# Mutations at the interface of a minibinder and a PIN domain-containing protein

The target was a PIN domain-containing protein from Verrucomicrobiota.

Target sequence: MDLFLDTSVLLSACGSDKGASRYILESANDYDWNLISAHYCREETSRNLCKLGESAQDYFDKHLDRLIDWQLNALTADDIIVFEKAKDRPVLISALASKPDALLTLDRADFHNRLGRQFYGIAIRTPGEWLMEQRDTGLL

Starting binder sequence: QSFDEAIILDIKSRVEYAIFKRNPDTISFEEFKEIMEESGASPSNYKEGIELFSEIVSADEQQ

The two are predicted to dock like this:
Amino acid sequence: MDLFLDTSVLLSACGSDKGASRYILESANDYDWNLISAHYCREETSRNLCKLGESAQDYFDKHLDRLIDWQLNALTADDIIVFEKAKDRPVLISALASKPDALLTLDRADFHNRLGRQFYGIAIRTPGEWLMEQRDTGLL
Amino acid sequence: QSFDEAIILDIKSRVEYAIFKRNPDTISFEEFKEIMEESGASPSNYKEGIELFSEIVSADEQQ
């Protein structure tokens, strides 16, 4: 199962060993979750790690960077025309190009509230929503 | 003033984990305050803390 993690999830995963984002990163191998993101999100995360203290940078360097399959953002002009709502949203462009099963984000304002729970076959979930659904289906 | 956005994301992630590990799936304001302090959020922003808590609880209820 392919999970695209946006900057909010990457950054919060570096913030705490008791967070839903961190749990997903550390559980991914056990549940065969492929964690993907874009280089755009990597750079944004790196710029903001200092706001969470020294341990956040350490986790990124030692663990997170190796756990994520960093994708190139490539949609054709025809794809951009079809996905017009995504054209001004780099994270959505990256997610559409990667074709994940889910986009995980903590930014309800920019995603859930504007797009709902699904966007072009991609489920939109917070880390907690994802975990609750996996638990409720018996996978956890 | 407002909390730093990175700290808010850390708090949201911690709250979601706490809810995920519980039965029933709820969080009290006292537990929320502990999470805020662990994330480095100052209690001097008590009004903003209440607003953030209300936002998180409302989002959870909507599912």
């Amino acid at each position: 199962m392919d999970l695209f993690l946006d900057t909010s999830v990457l950054l919060s995963a570096c913030g705490s060993d008791k967070g839903a984002s961190r749990y997903i990163l550390e559980s991914a191998n056990d549940y065969d979750w492929n964690l993907i993101s874009a280089h755009y999100c990597r750079e944004e995360t790196s710029r903001n790690l200092c706001k969470l203290g020294e341990s956040a940078q350490d986790y990124f360097d030692k663990h997170l960077d190796r756990l994520i399959d960093w994708q190139l953002n490539a949609l054709t002009a025809d794809d951009i025309i079809v996905f017009e709502k995504a054209k001004d949203r780099p994270v959505l462009i990256s997610a559409l190009a990667s074709k994940p099963d889910a986009l995980l984000t903590l930014d309800r304002a920019d995603f859930h509230n504007r797009l709902g729970r699904q966007f072009y076959g991609i489920a939109i979930r917070t880390p907690g929503e994802w975990l609750m659904e996996q638990r409720d289906t018996g996978l956890l | 003033q407002s909390f730093d956005e990175a700290i808010i994301l850390d708090i949201k992630s911690r709250v979601e984990y706490a809810i995920f590990k519980r039965n029933p799936d709820t969080i009290s304001f006292e537990e929320f305050k502990e999470i805020m302090e662990e994330s480095g959020a100052s209690p001097s922003n008590y009004k903003e803390g209440i607003e953030l808590f209300s936002e998180i609880v409302s989002a959870d209820e909507q599912q």

All structures and effects of mutations described here were predicted computationally, not measured.

## Helix 1 and the N-terminal loop

Variant 1 introduced R14M and E16L into the starting binder, which served as the initial template (the best design so far). Binder R14 had hydrogen-bonded to target S16, and binder E16 to target T126 and the G128 backbone. Predicted affinity was lower, and no reliable binding mode emerged. Neither replacement side chain could supply those hydrogen bonds, a plausible cost.

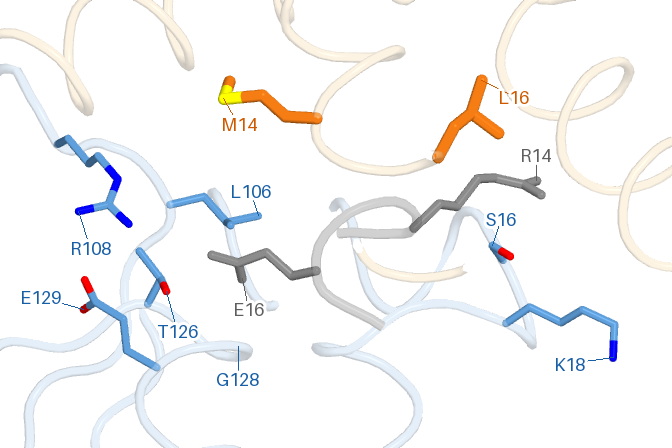
R14M and E16L overlaid on the template pose near target S16, T126 and G128, with old side chains gray, new ones orange and target residues blue. Only one of the repeated predictions is pictured each time, with dashes for its possible hydrogen bonds; the description keeps to bonds found in a majority of the models.

Variant 2 combined D4H and L9A. Binder D4 had rested against target K51, and binder L9 against target S8 and L106. The pair lowered predicted affinity and left the placement uncertain. Losing either the acid beside a lysine or most of a hydrophobic side chain could have been responsible.

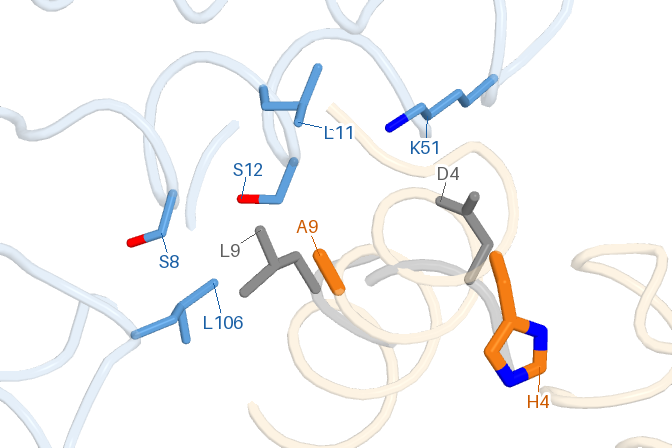
D4H and L9A overlaid on the template pose near target S8, K51 and L106.

Variant 3 carried D4R, again beside target K51, and Y17F, where the binder tyrosine lay across target K18, G19, A20 and Y23. Predicted affinity fell, and the complex could not be modelled with confidence. Arginine may have repelled K51, although the missing tyrosine hydroxyl was not tested separately.

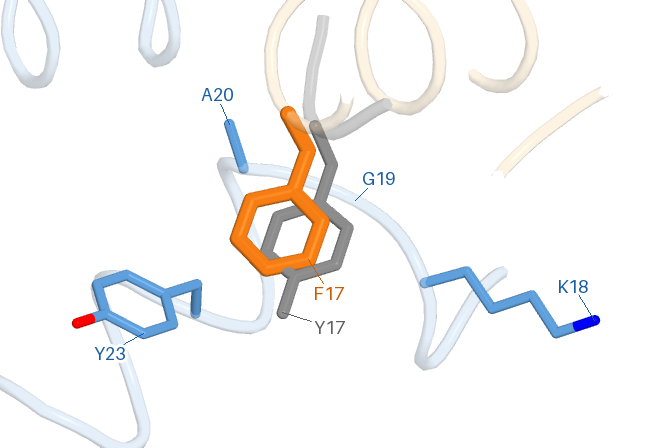
Y17F with target K18, G19, A20 and Y23.

In variant 4, E16Y replaced the binder glutamate bonded to target T126 and G128, and F20D replaced a ring nestled among target Y23, L131, M132, R135 and L140. The result was lower predicted affinity, without a dependable pose. Aspartate probably suited that largely nonpolar patch poorly, and tyrosine may have disrupted the neighboring hydrogen bonds.

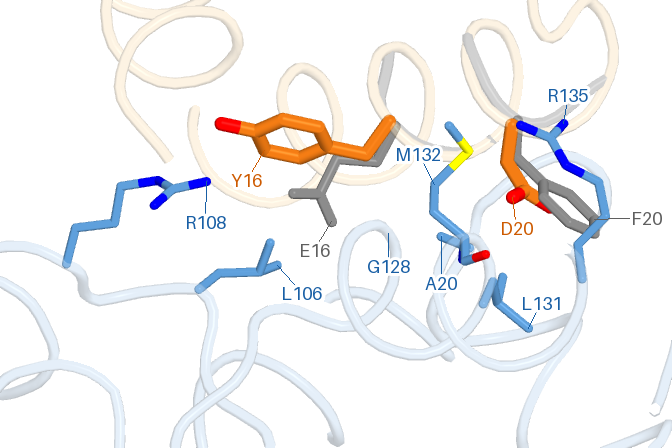
E16Y and F20D overlaid on the template pose near target G128, L131, M132 and R135.

Variant 5 changed only the binder residue in that patch, through F20E. Predicted affinity was lower and the docking unresolved, so the starting binder remained the template. Despite the nearby target R135, an acid apparently could not substitute for the ring's hydrophobic packing.

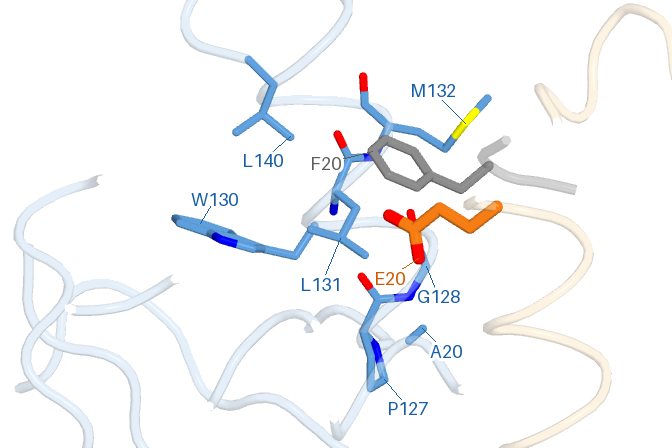
F20E overlaid on the template pose near target L131, M132 and L140.

## Helix 3 and the N-terminus

Variant 6 paired Q1T, at a binder position with no persistent target contact, with A59Y, where alanine touched target R108. Predicted affinity was higher, and this variant became the template. Binder Y59 kept the R108 contact and added a hydrogen bond to target N113, while T1 stayed off the interface. The tyrosine's reach and hydroxyl were the likelier explanation, though neither mutation was made alone.

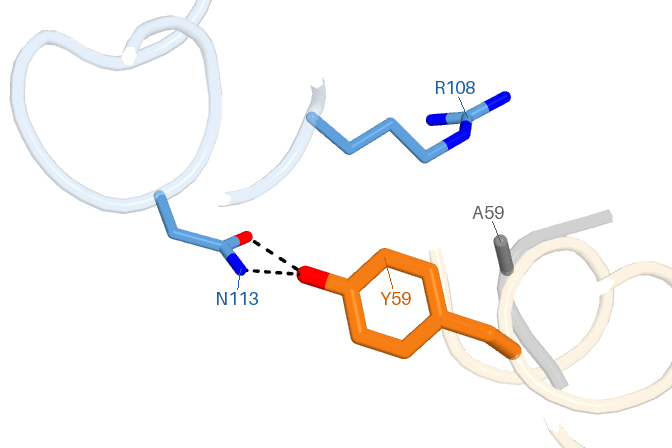
A59Y with target R108 and N113.

## The binding face of helix 1

Variant 7 made the single mutation R14Q at the binder residue that packed against and hydrogen-bonded to target S16. It had lower predicted affinity and no well-defined pose. Glutamine can also form hydrogen bonds, so polarity alone seemed insufficient; arginine's length or charge may have mattered.

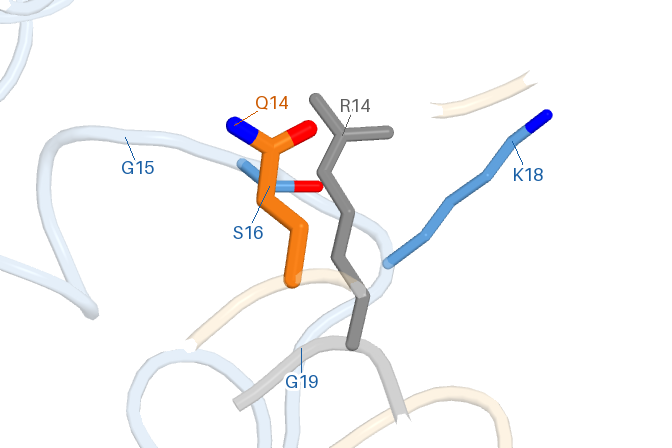
R14Q overlaid on the template pose near target G15, S16 and K18.

Variant 8 joined A6I, where binder alanine sat against target L11, K51 and L52, to Y17H, over target K18 to A20 and Y23. Predicted affinity dropped, and the binder's position was uncertain. Branched isoleucine may have crowded its site, or histidine may have been too polar for its own.

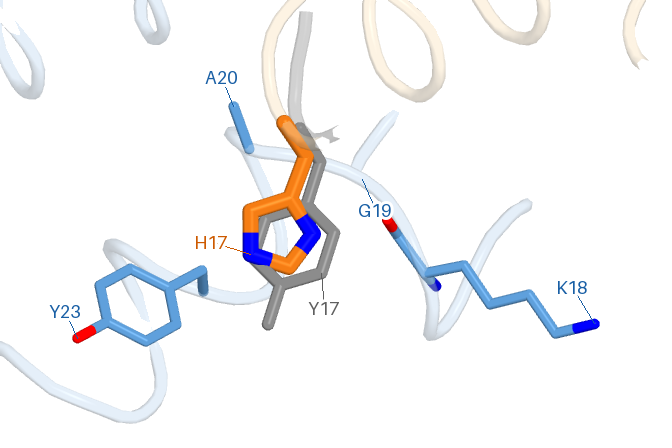
Y17H with target K18, G19, A20 and Y23.

In variant 9, R14H removed the binder arginine at target S16, and F20D removed the ring beside target L131 and M132. Predicted affinity was far lower, with no credible complex. Both positions had already proved sensitive to single mutations, so both may have contributed.

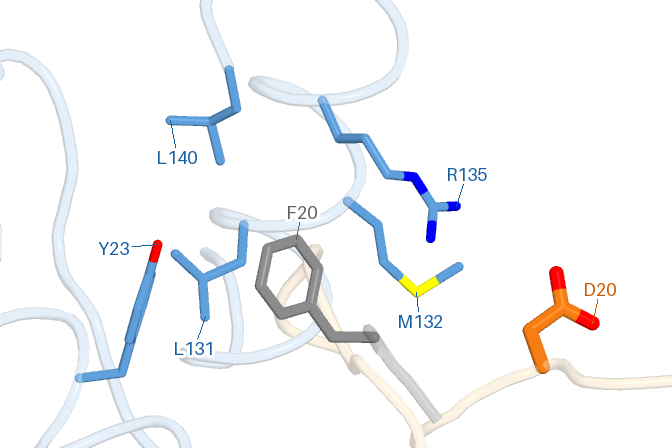
F20D overlaid on the template pose near target Y23, L131, M132, R135 and L140.

Variant 10 combined L9R, against target S8 and L106, with R14F, against target S16. A large fall in predicted affinity followed, and no pose could be trusted. Placing a charge against L106 while giving up the binder's R14 was probably unfavorable on both sides.

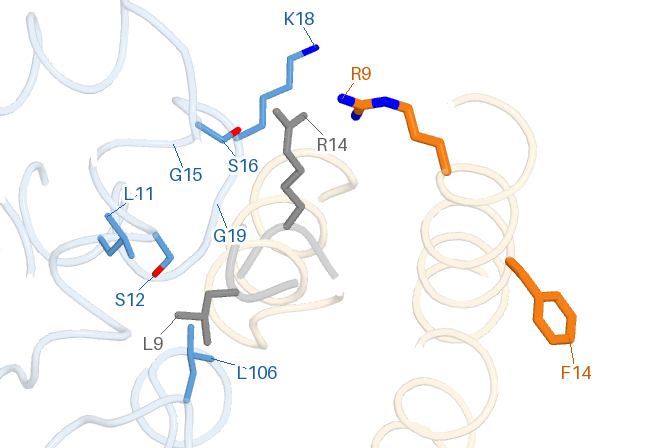
L9R and R14F overlaid on the template pose near target G15, S16 and L106.

Variant 11 tested L9F at the same S8 and L106 site, together with R22K, where the binder only grazed target R135. Predicted affinity rose, and both mutations entered the template. Binder F9 kept the leucine's contacts and also reached target D107, whereas K22 remained marginal. Binder K12 and R14 gained hydrogen bonds to the backbones of target L106 and G15, respectively, although binder E5 now approached the like-charged target D107. Fuller packing by the ring was a likely, but not isolated, cause.

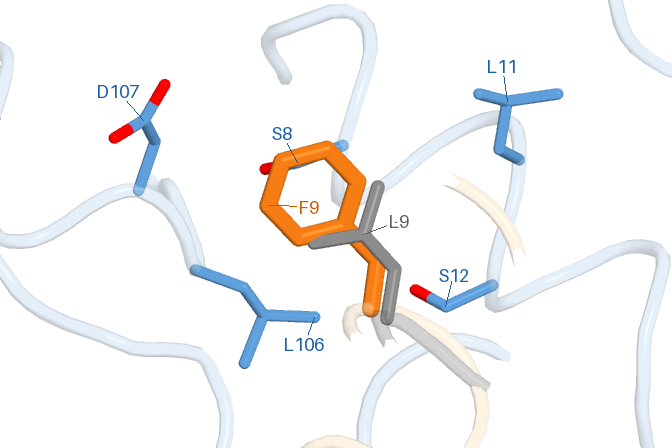
L9F with target S8, L106 and D107.

## Helix 1 and the flanking binder positions

Variant 12 comprised D10Q, I27V and Q63F. Binder D10 had touched target G15, binder Q63 had touched target E129, and binder I27 had no lasting contact. The combination gave higher predicted affinity and was adopted as the template. Binder Q10 extended its packing to target S16 and L52, F63 stayed on E129, and V27 remained unengaged. Binder E16 gained packing on target T126, while binder F20 lost target Y23. Binder R14 gave up its hydrogen bonds to target G15 and S16 and settled against the like-charged K18, suggesting that those bonds were dispensable. The longer, neutral glutamine may have helped, but the three mutations were not separated.

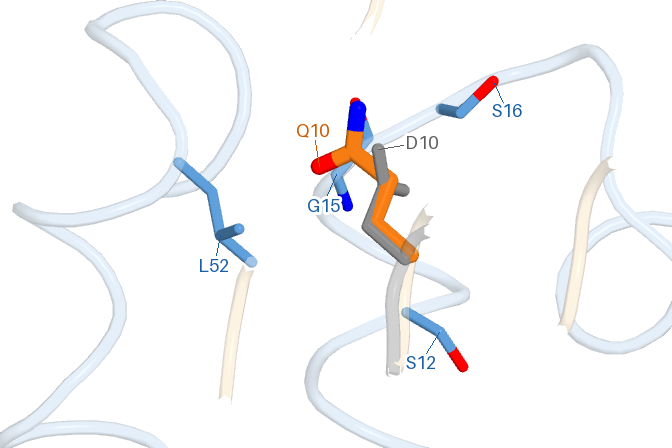
D10Q with target G15, S16 and L52.

Variant 13 brought together A6I, beside target K51 and L52, and F20D, in the patch formed by target L131, M132, R135 and L140. Predicted affinity was much lower, and no consistent placement was found. An acid in the hydrophobic patch was again the probable liability, leaving the isoleucine's effect unclear.

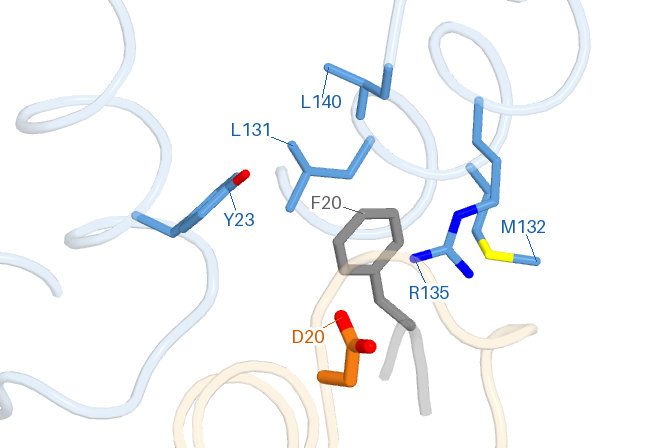
F20D overlaid on the template pose near target Y23, L131, M132, R135 and L140.

Variant 14 contained F9L, Y17I and N23S. Binder F9 had covered target S8, L106 and D107; Y17 had covered target K18 to A20 and Y23; and N23 had touched target M132. Predicted affinity fell sharply, leaving no reliable pose. Reversing L9F may have sacrificed packing, and β-branched isoleucine may have fitted poorly in the helix.

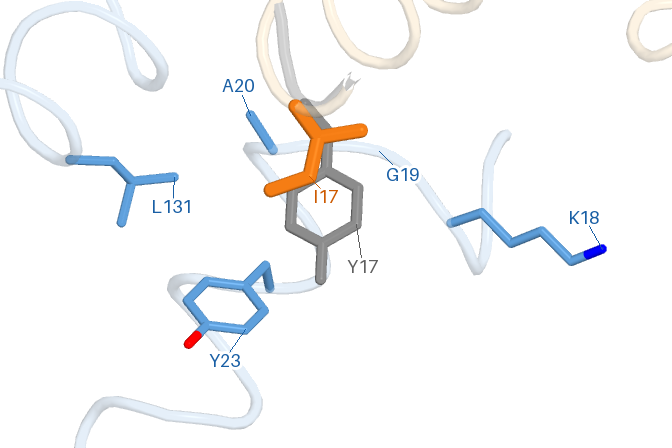
Y17I with target K18, G19, A20 and Y23.

Variant 15 carried Y17L alone, on the same stretch of target K18 to A20 and Y23. With higher predicted affinity, it took over as the template. Binder L17 touched the same residues as the tyrosine, so the contacts did not explain the gain. Leucine's compact shape and strong helix preference may have contributed.

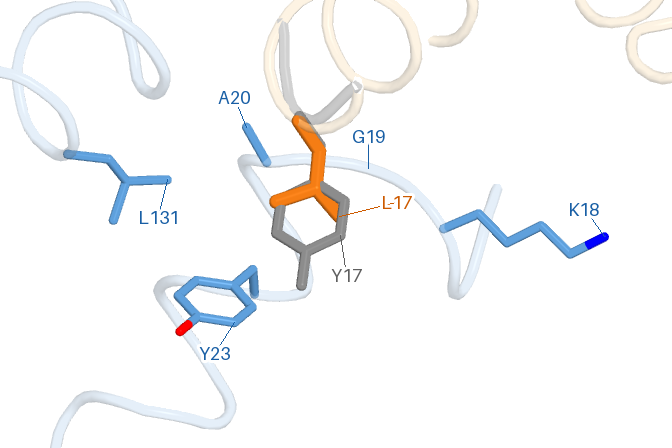
Y17L with target K18, G19, A20 and Y23.

Variant 16 paired N23S, in the binder loop touching target M132, with D60T, where the binder aspartate lightly brushed target R108. Predicted affinity was higher, and both mutations were carried forward. Binder S23 still met M132 and T60 made no stable contact, which offered no clear reason for the improvement. Serine's tolerance here suggested that the other mutations had caused the loss in variant 14.

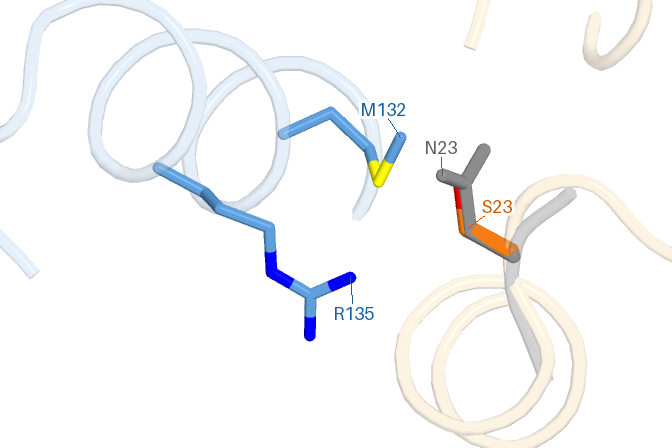
N23S with target M132 and R135.

Variant 17 combined A6Y, against target K51 and L52, with L17F, over target K18 to A20 and Y23. Predicted affinity was lower, and the template was retained. Binder Y6 kept the alanine's partners, while F17 exchanged target K18 for L131. Binder D4 lost its packing and the salt bridge it had by then formed with target K51, and binder Q10 lost target L52. Binder K12 gained a hydrogen bond to the target L106 backbone, and binder Y59 gained packing on target T126 and E129. The bulky Y6 may have displaced its neighbors, although F17 could also have shifted the helix.

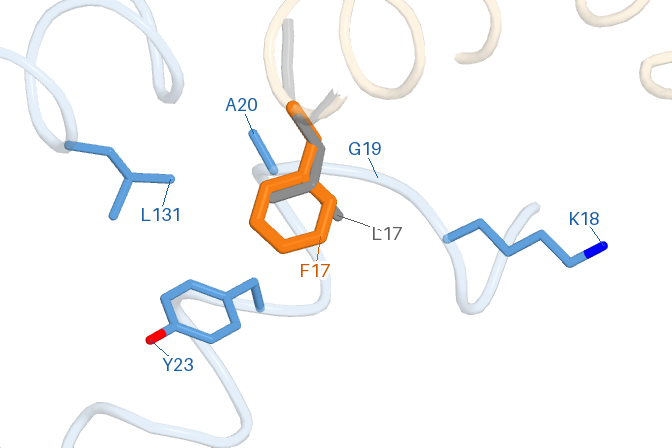
L17F with target K18, G19, A20, Y23 and L131.

## The resulting interface

Variant 16 was the best design overall, with far higher predicted affinity than the starting binder and a confidently modelled interface. It carried Q1T, L9F, D10Q, Y17L, R22K, N23S, I27V, A59Y, D60T and Q63F.

Final binder sequence: TSFDEAIIFQIKSRVELAIFKKSPDTVSFEEFKEIMEESGASPSNYKEGIELFSEIVSYTEQF

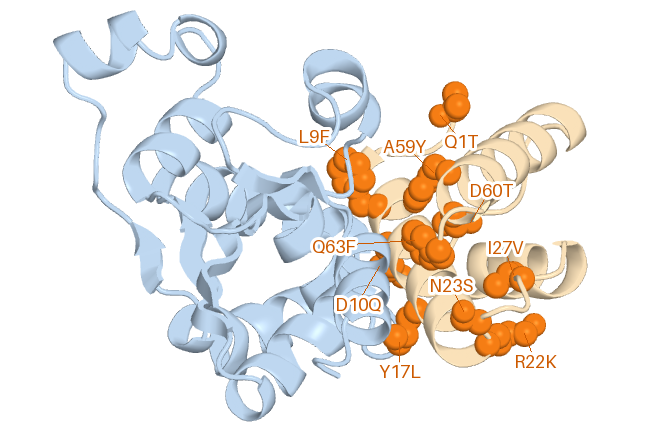
The whole final complex, with the target pale blue, the binder pale orange and side chains that differ from the start as orange spheres.

The predictions favored an interface carried by binder helix 1, with hydrophobic side chains at three sites: F9 on target S8, L106 and D107; L17 on target K18 to A20 and Y23; and F20 among target Y23, L131, M132, R135 and L140. Between them, binder Q10 packed on target G15, S16 and L52, and binder R14 lay along target S16 and K18. Hydrogen bonds came from binder S13, which was never varied, to target A20 and S21, and from binder E16 to target T126 and G128. An acidic D4 and a small A6 suited target K51 and L52. Aromatic binder Y59 and F63 added peripheral packing on target R108 and around E129, respectively, though the hydrogen bond to N113 did not persist.

The clearest changes to avoid, according to the predictions, were an acid at binder position 20 and replacement of R14. Evidence from combined mutations also argued against bulk at position 6, alanine or arginine at position 9, and loss of the acids at positions 4 and 16.